Minibinder against an Asp23/Gls24 family protein

The starting design is a 68-residue, three-helix minibinder that lays its second and third helices across the strands of its target, an Asp23/Gls24 family envelope stress response protein from an Actinomycetota bacterium. All structures and outcomes here are a prediction model's view of the interface, not lab measurements.

Target sequence: MDLGAPGAPDDLATGWGAADLLEIETELCRIPTVTAVRVVTDEIGRPLELHVLAQPGRSAKQIVRDVQSVALTAFGLEVDRRIVSVVQLSSNGSGAHDHTATGTPTIRPRIVTTQVTTSGHRTSVQVTLADGDDDANGFAEGSGTSTARLRLFAAATLDALRQLEPAAECLDLDSVSTVRIGAHELAVVVVAQSDPPLEHLLSGTALVRSGTDDAVVRAVLDATNRRLPRLVGRPADD

Starting design: SEARELFRTYETKLERAFRQGKSGQDLAELYMEFTRELMRMGGVSVEEKRELTSRMFRRLKRLVKRMQ

Backbone model:
Amino acid sequence: MDLGAPGAPDDLATGWGAADLLEIETELCRIPTVTAVRVVTDEIGRPLELHVLAQPGRSAKQIVRDVQSVALTAFGLEVDRRIVSVVQLSSNGSGAHDHTATGTPTIRPRIVTTQVTTSGHRTSVQVTLADGDDDANGFAEGSGTSTARLRLFAAATLDALRQLEPAAECLDLDSVSTVRIGAHELAVVVVAQSDPPLEHLLSGTALVRSGTDDAVVRAVLDATNRRLPRLVGRPADD
Amino acid sequence: SEARELFRTYETKLERAFRQGKSGQDLAELYMEFTRELMRMGGVSVEEKRELTSRMFRRLKRLVKRMQ
């Protein structure tokens, strides 16, 4: 049957399909030292993240420049360097050194975004933390009650921390609440740290400024920041 | 959800491979396998695929850094 006029743009492919992504990923793997690439897109096929896996021998900056160049010249795609993340898979054969001296300033995670999505009676919370150039998205899901919401933000924050810092694997949320002290409202969290046969409790607080959700996230970071830097140098019992 | 179960399965595989002393390339292959399985899974939103893929990649990055 003759369709007559061209279809509406919405009925045609509006972005990069799986075959197009595979071609892009394959071509990017021709970059020296790059062994694998995964492109993450939105619903219309725009690239949101590029994950690059590389052998050592070239700096991440050089790899990012090559990714941008190949994407533009071979596919006409302008790639923002901020969406490219490179993992170098082995240090063998690299002349680079990495000295994390004892006197190095303590690295503290920063809050990048918090997002909440409610669908029916279910609420999903996403907390994005940054640690230097690395990001982590923590996630928690549960009921949409006000009490559960505070716990979701705290849990999502711990989930992000576990992705950024392995020492955070031993942390679990114990409790979260808000309290009023004078004219001020604070978020207060208690985090349990497993250290078998012992368990330690950590506490943190943050003033509510722009919202309770943000304050809960900051309170979790307050509870954990001093412990996380100190745990890096501690001998592992496990 | 089925996607989150897949994530936890591969999170466990990744951790096990790290503890067994597998190479960074072996860990990278687990990451790529996870993303292929996730991309083929029906009923998973683009937002959830993005979240889980990014989360697994960050886990890979942290483990590879600890190998050094």

Binder Y31, M32, F57 and V64 cover a surface that includes target H51, L53, V87 and L89. Binder T35 hydrogen-bonds to target R38, while binder R50 and S54 engage target E49. Below, residues belong to the binder unless marked as the target's.

Variant 1. K61F replaces a helix 3 lysine that rests against target V87. As a variant of the starting design, K61F is predicted to be a weaker binder. The ring contacts target H51, L53 and V87, and the binder sits differently, suggesting that the original pose cannot accommodate it. The start remains the running best.

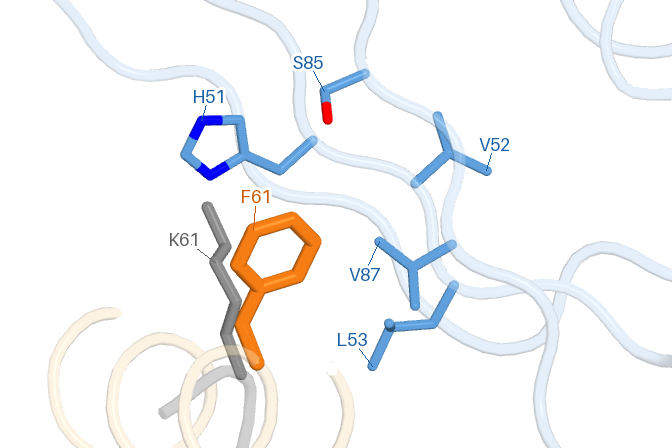
K61F near target H51, L53 and V87, with the old binder laid onto the new pose (old side chain gray, new orange, target residues blue). The close-ups each come from a single predicted structure, whose polar contacts are dashed; the text follows the consensus of the predictions, so the two can differ.

Variant 2. A28G shortens a helix 2 residue lying against target L89, and L60H replaces a helix 3 leucine that grazes target L53. Once these are in place, the binder is expected to bind far more loosely. No reliable pose emerges, so contacts cannot show which mutation is responsible. The pair is dropped.

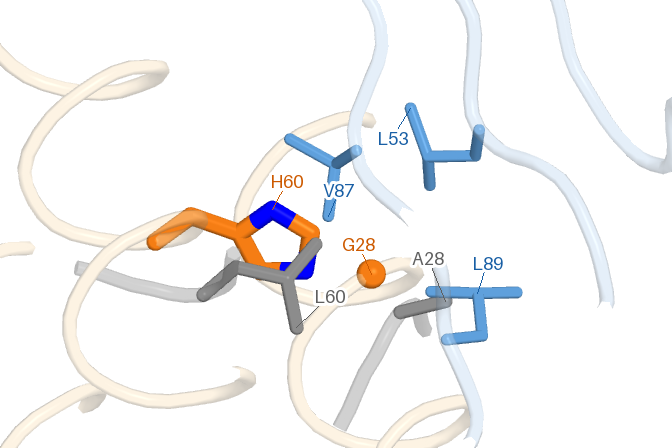
L60H and A28G with target L53, V87 and L89.

Variant 3. D26A changes a helix 2 residue with no lasting target contact, and T53M a helix 3 threonine touching target V40. Predicted binding is better than that of the running best. M53 reaches target R38 as well as V40, the pose shifts, and K65 gains a salt bridge to target D134. The longer, nonpolar methionine may fill this space better, though its effect is not separated from D26A. Both are carried forward.

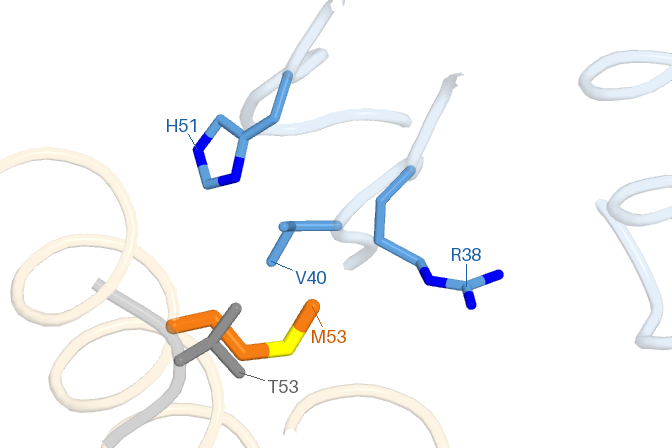
T53M with target R38, V40 and H51.

Variant 4. R50Q and S54A alter helix 3, where R50 lies on target V40 and L48 and forms a salt bridge with target E49, to which S54 also hydrogen-bonds. Introducing them is predicted to lower binding. Q50 keeps the nonpolar contacts, but neither new residue bonds to target E49, which probably explains the loss. Neither is kept.

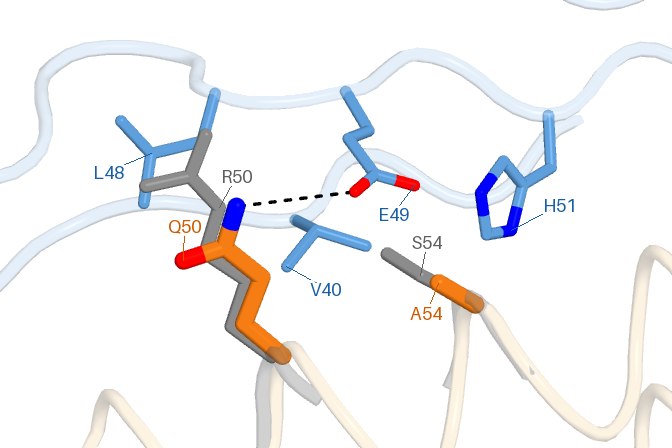
R50Q and S54A with target V40, L48, E49 and H51.

Variant 5. A28G, now alone, removes a methyl group that touches target L53 and L89. The model expects binding to rise. G28 only skims those residues, but G24 and Q25 gain backbone hydrogen bonds with target S90, while Q25 releases target Q55. The smaller residue may let the start of helix 2 settle against this target loop. A28G is kept, and L60H becomes the likelier cause of the loss in variant 2.

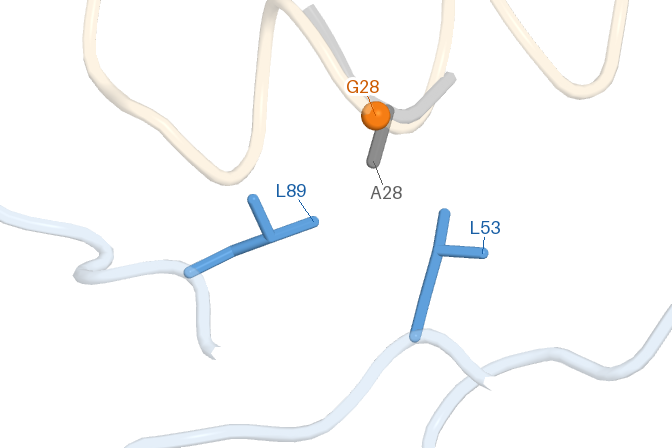
A28G with target L53 and L89.

Variant 6. R4E, S54Y and L60E come together. R4, in helix 1, has no steady partner here, S54 hydrogen-bonds to target E49, and L60 brushes target V87 and L89. With these installed, the design is modelled as a far inferior binder, and it has no dependable pose. Tyrosine may crowd target E49, and glutamate may suit the nonpolar surroundings of position 60 poorly, but neither is tested alone. All are dropped.

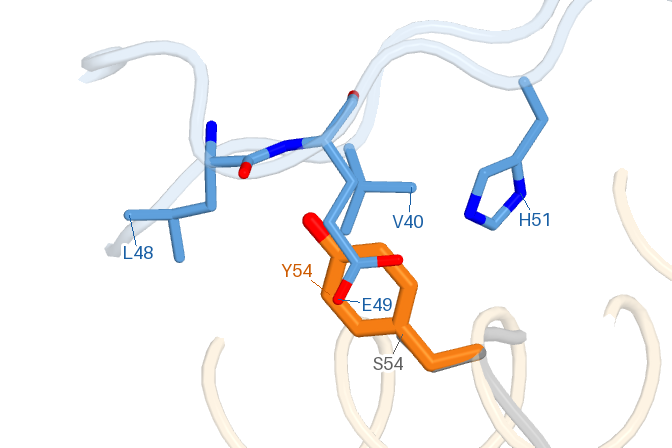
S54Y near target V40, L48, E49 and H51, with the variant laid onto the earlier design's pose.

Variant 7. R36D, V46A and R50H replace a helix 2 arginine close to the like-charged target R38, a helix 3 valine against target D42 and E43, and the arginine paired with target E49. This variant is a stronger predicted binder than the running best. D36 forms a salt bridge with target R38, A46 keeps the valine's contacts, and H50 hydrogen-bonds to target E49 while still covering target V40 and L48. Turning repulsion into attraction plausibly helps, though the gain belongs to the set. All three are carried forward.

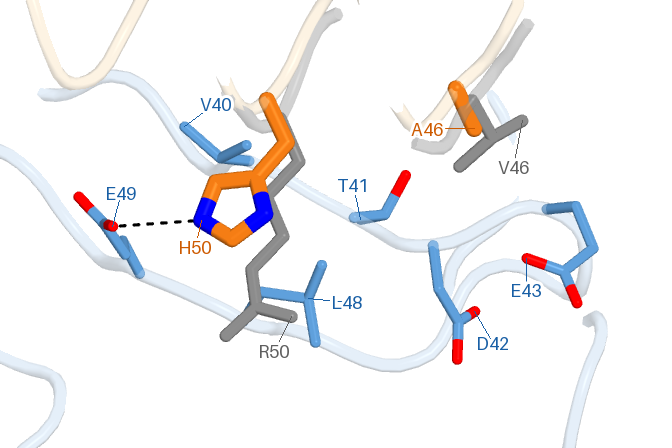
R50H and V46A with target V40, D42, E43, L48 and E49.

Variant 8. Y31I replaces a helix 2 tyrosine that hydrogen-bonds to target H51 and lies against it and target L53. R66M changes a helix 3 residue with a backbone hydrogen bond to target H99. The resulting binder is predicted to bind far more loosely. I31 loses steady contact, M66 only grazes target P166, and G21 loses its backbone bond to target S94. Isoleucine lacks the tyrosine's reach and hydroxyl, a possible cause, though R66M may contribute. Both are dropped.

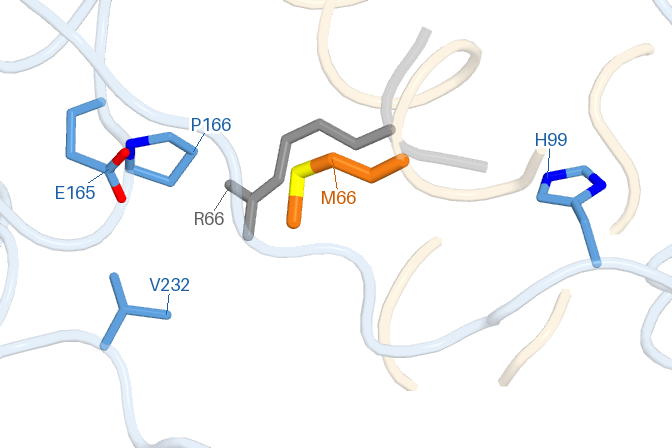
R66M with target H99, E165 and P166.

Variant 9. E51P and K61V both fall in helix 3, where E51 has no regular target partner and K61 touches target V87. Computed binding is on par with that of the running best. P51 also stays clear, and V61 still touches target V87, suggesting that this contact needs aliphatic carbon more than charge. The running best is unchanged.

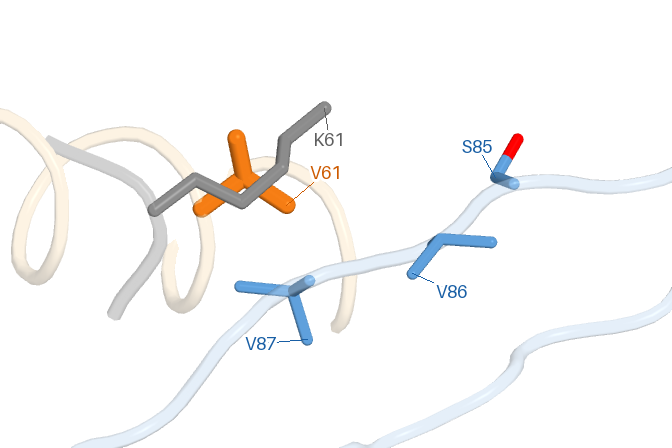
K61V with target S85, V86 and V87.

Variant 10. F18Q and L63A change residues without steady target contacts, and M32L a helix 2 methionine on target A36 and L53. Introducing them is expected to leave binding about intact. L32 retains those contacts and adds target R38, which M53 loses. Leucine seems a fair nonpolar substitute of similar size, but the set is not kept.

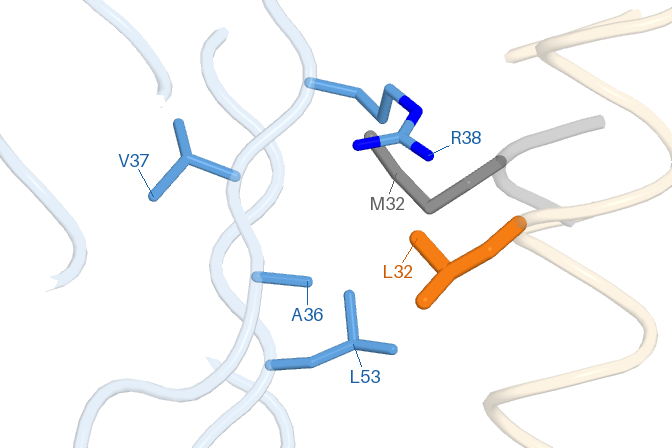
M32L with target A36, R38 and L53.

Variant 11. R66A and M67Q alter the end of helix 3, where R66 has its backbone bond to target H99 and M67 lightly touches target S94 and H99. The model expects binding to hold. Both new residues only brush that target loop, so the bond appears dispensable, which points toward Y31I in variant 8. Neither is carried forward.

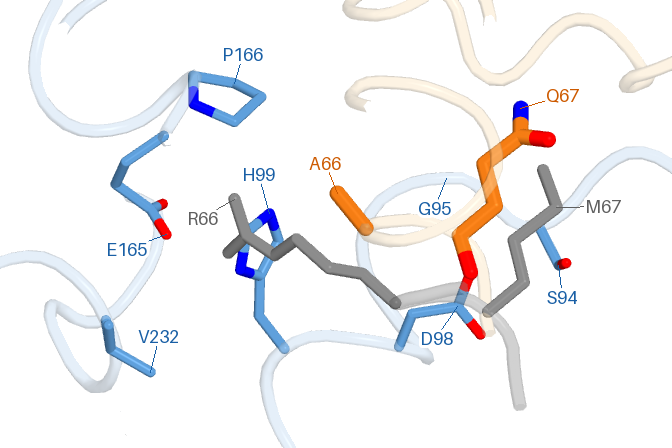
R66A and M67Q with target S94, G95, H99 and P166.

Variant 12. F18L changes a helix 1 residue with no stable target contact, S54D the serine bonded to target E49, and F57K a helix 3 ring lying on target H51, S85 and V87. With these installed, the design is predicted to be a far inferior binder, and its placement is uncertain. Aspartate may repel target E49, and lysine would put charge where the ring sat. The set is dropped.

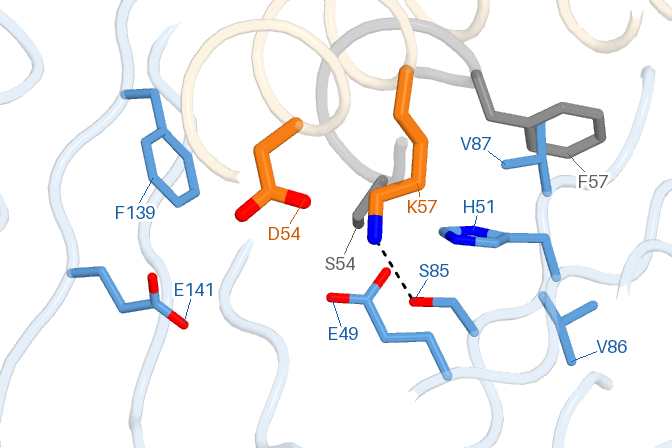
F57K and S54D with target E49, H51, S85 and V87.

Variant 13. M32W enlarges the side chain resting on target A36 and L53. The variant is computed to be a weaker binder than the running best. W32 contacts target A36, V37 and R38 but leaves target L53, so the rigid indole probably fits less well than methionine or leucine. M32 stays.

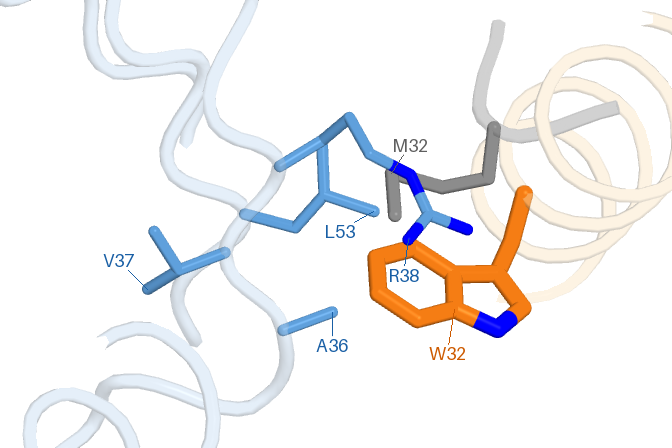
M32W with target A36, V37, R38 and L53.

Variant 14. K22F replaces a lysine in the loop after helix 1 that just reaches target G93. With this change, the binder is expected to bind much as before. F22 makes the same glancing contact, apparently finding little surface to bury against. It is not kept.

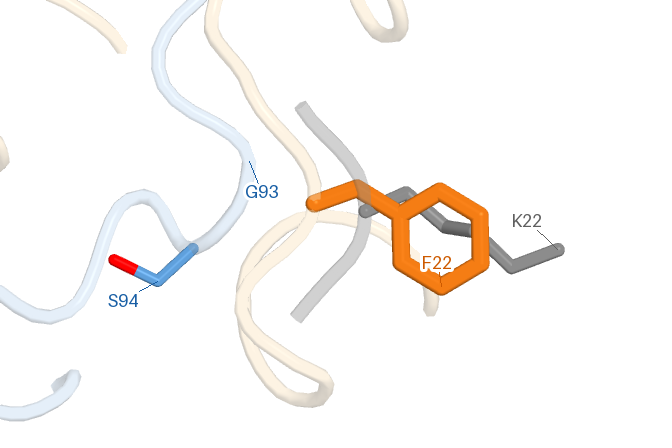
K22F with target G93 and S94.

Variant 15. R19K changes a helix 1 arginine that skims target A96, and D36E lengthens the acid paired with target R38. Modelled binding is on par with that of the running best. K19 has no steady contact, while E36 preserves the salt bridge, suggesting that charge matters more than length here. The running best stands.

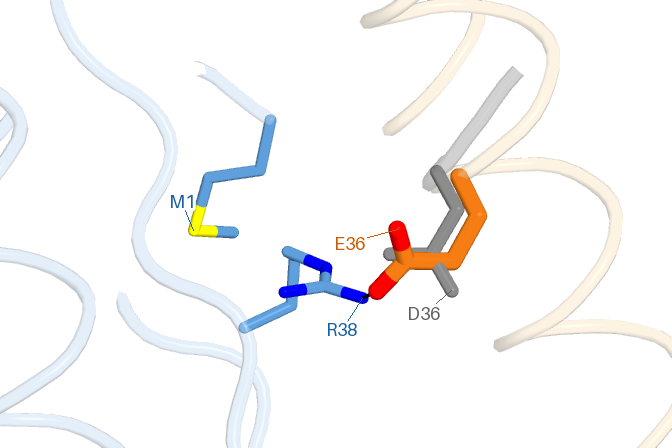
D36E with target M1 and R38.

Variant 16. G21S adds a side chain to a loop glycine whose backbone hydrogen-bonds to that of target S94. Introducing it is predicted to leave binding essentially intact. S21 keeps the bond, presumably because it involves only main-chain atoms. G21 stays.

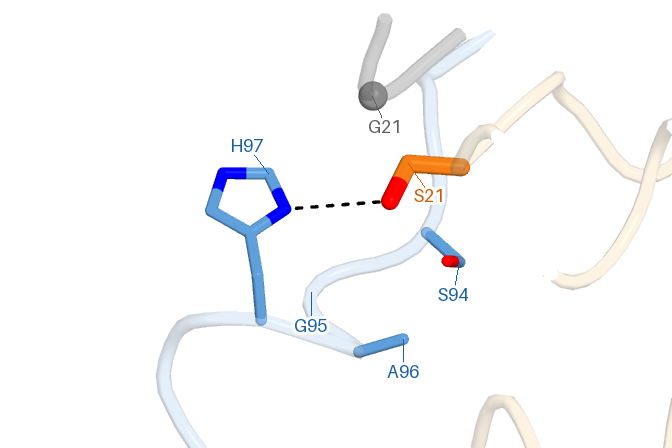
G21S with target S94, G95 and A96.

Variant 17. R4Q replaces an arginine now resting on target F139, and F57R the ring on target H51, S85 and V87. The model expects binding to fall sharply, and it cannot place the binder with confidence. As in variant 12, a positive charge replacing F57 is a likely cause, though neither variant isolates it. Both are dropped.

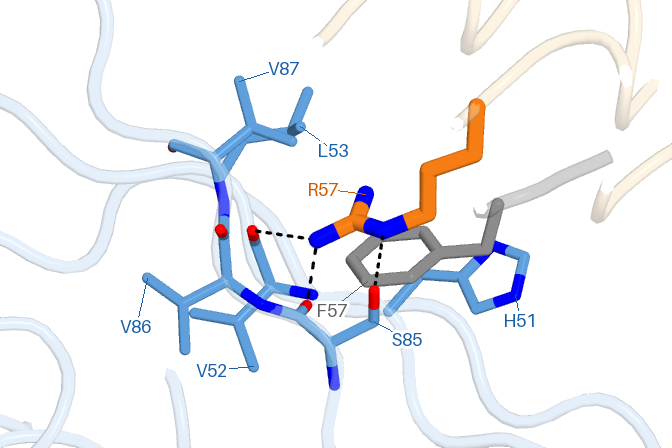
F57R with target H51, L53, S85 and V87.

The best design overall is variant 7, which carries D26A, A28G, R36D, V46A, R50H and T53M. It is predicted to bind far better than the start, with a confidently modelled interface.

Final design: SEARELFRTYETKLERAFRQGKSGQALGELYMEFTDELMRMGGVSAEEKHELMSRMFRRLKRLVKRMQ

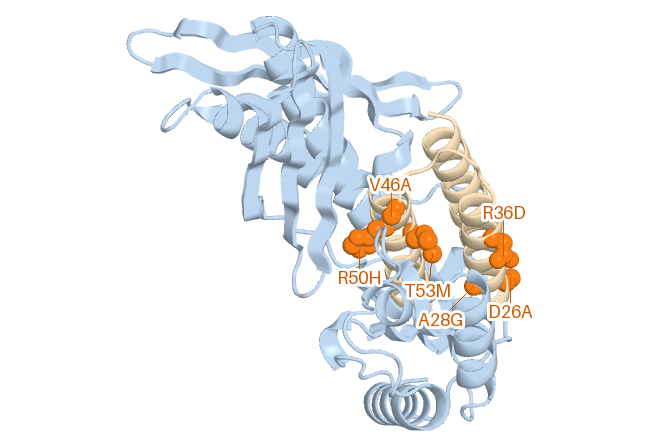
The final complex, with the target pale blue, the binder pale orange and side chains that differ from the start as orange spheres.

The predictions favor a binder that covers the target's strands with nonpolar side chains: aromatic Y31 and F57 around target H51, methionine or leucine at 32, and methionine at 53 over target R38 and V40. Around these, they favor an acid at 36 facing target R38 and hydrogen-bond donors, such as H50 and S54, facing target E49. Glycine at 28 appears to help the backbone meet target S90. Positions 21, 22, 66 and 67 tolerate some change.

The predictions argue against tryptophan at 32 and phenylalanine at 61. On the less direct evidence of combined mutations, they also disfavor losing Y31, giving up the bonds to target E49, and placing a bulky or acidic residue at 54, a positive charge at 57 or a polar residue at 60.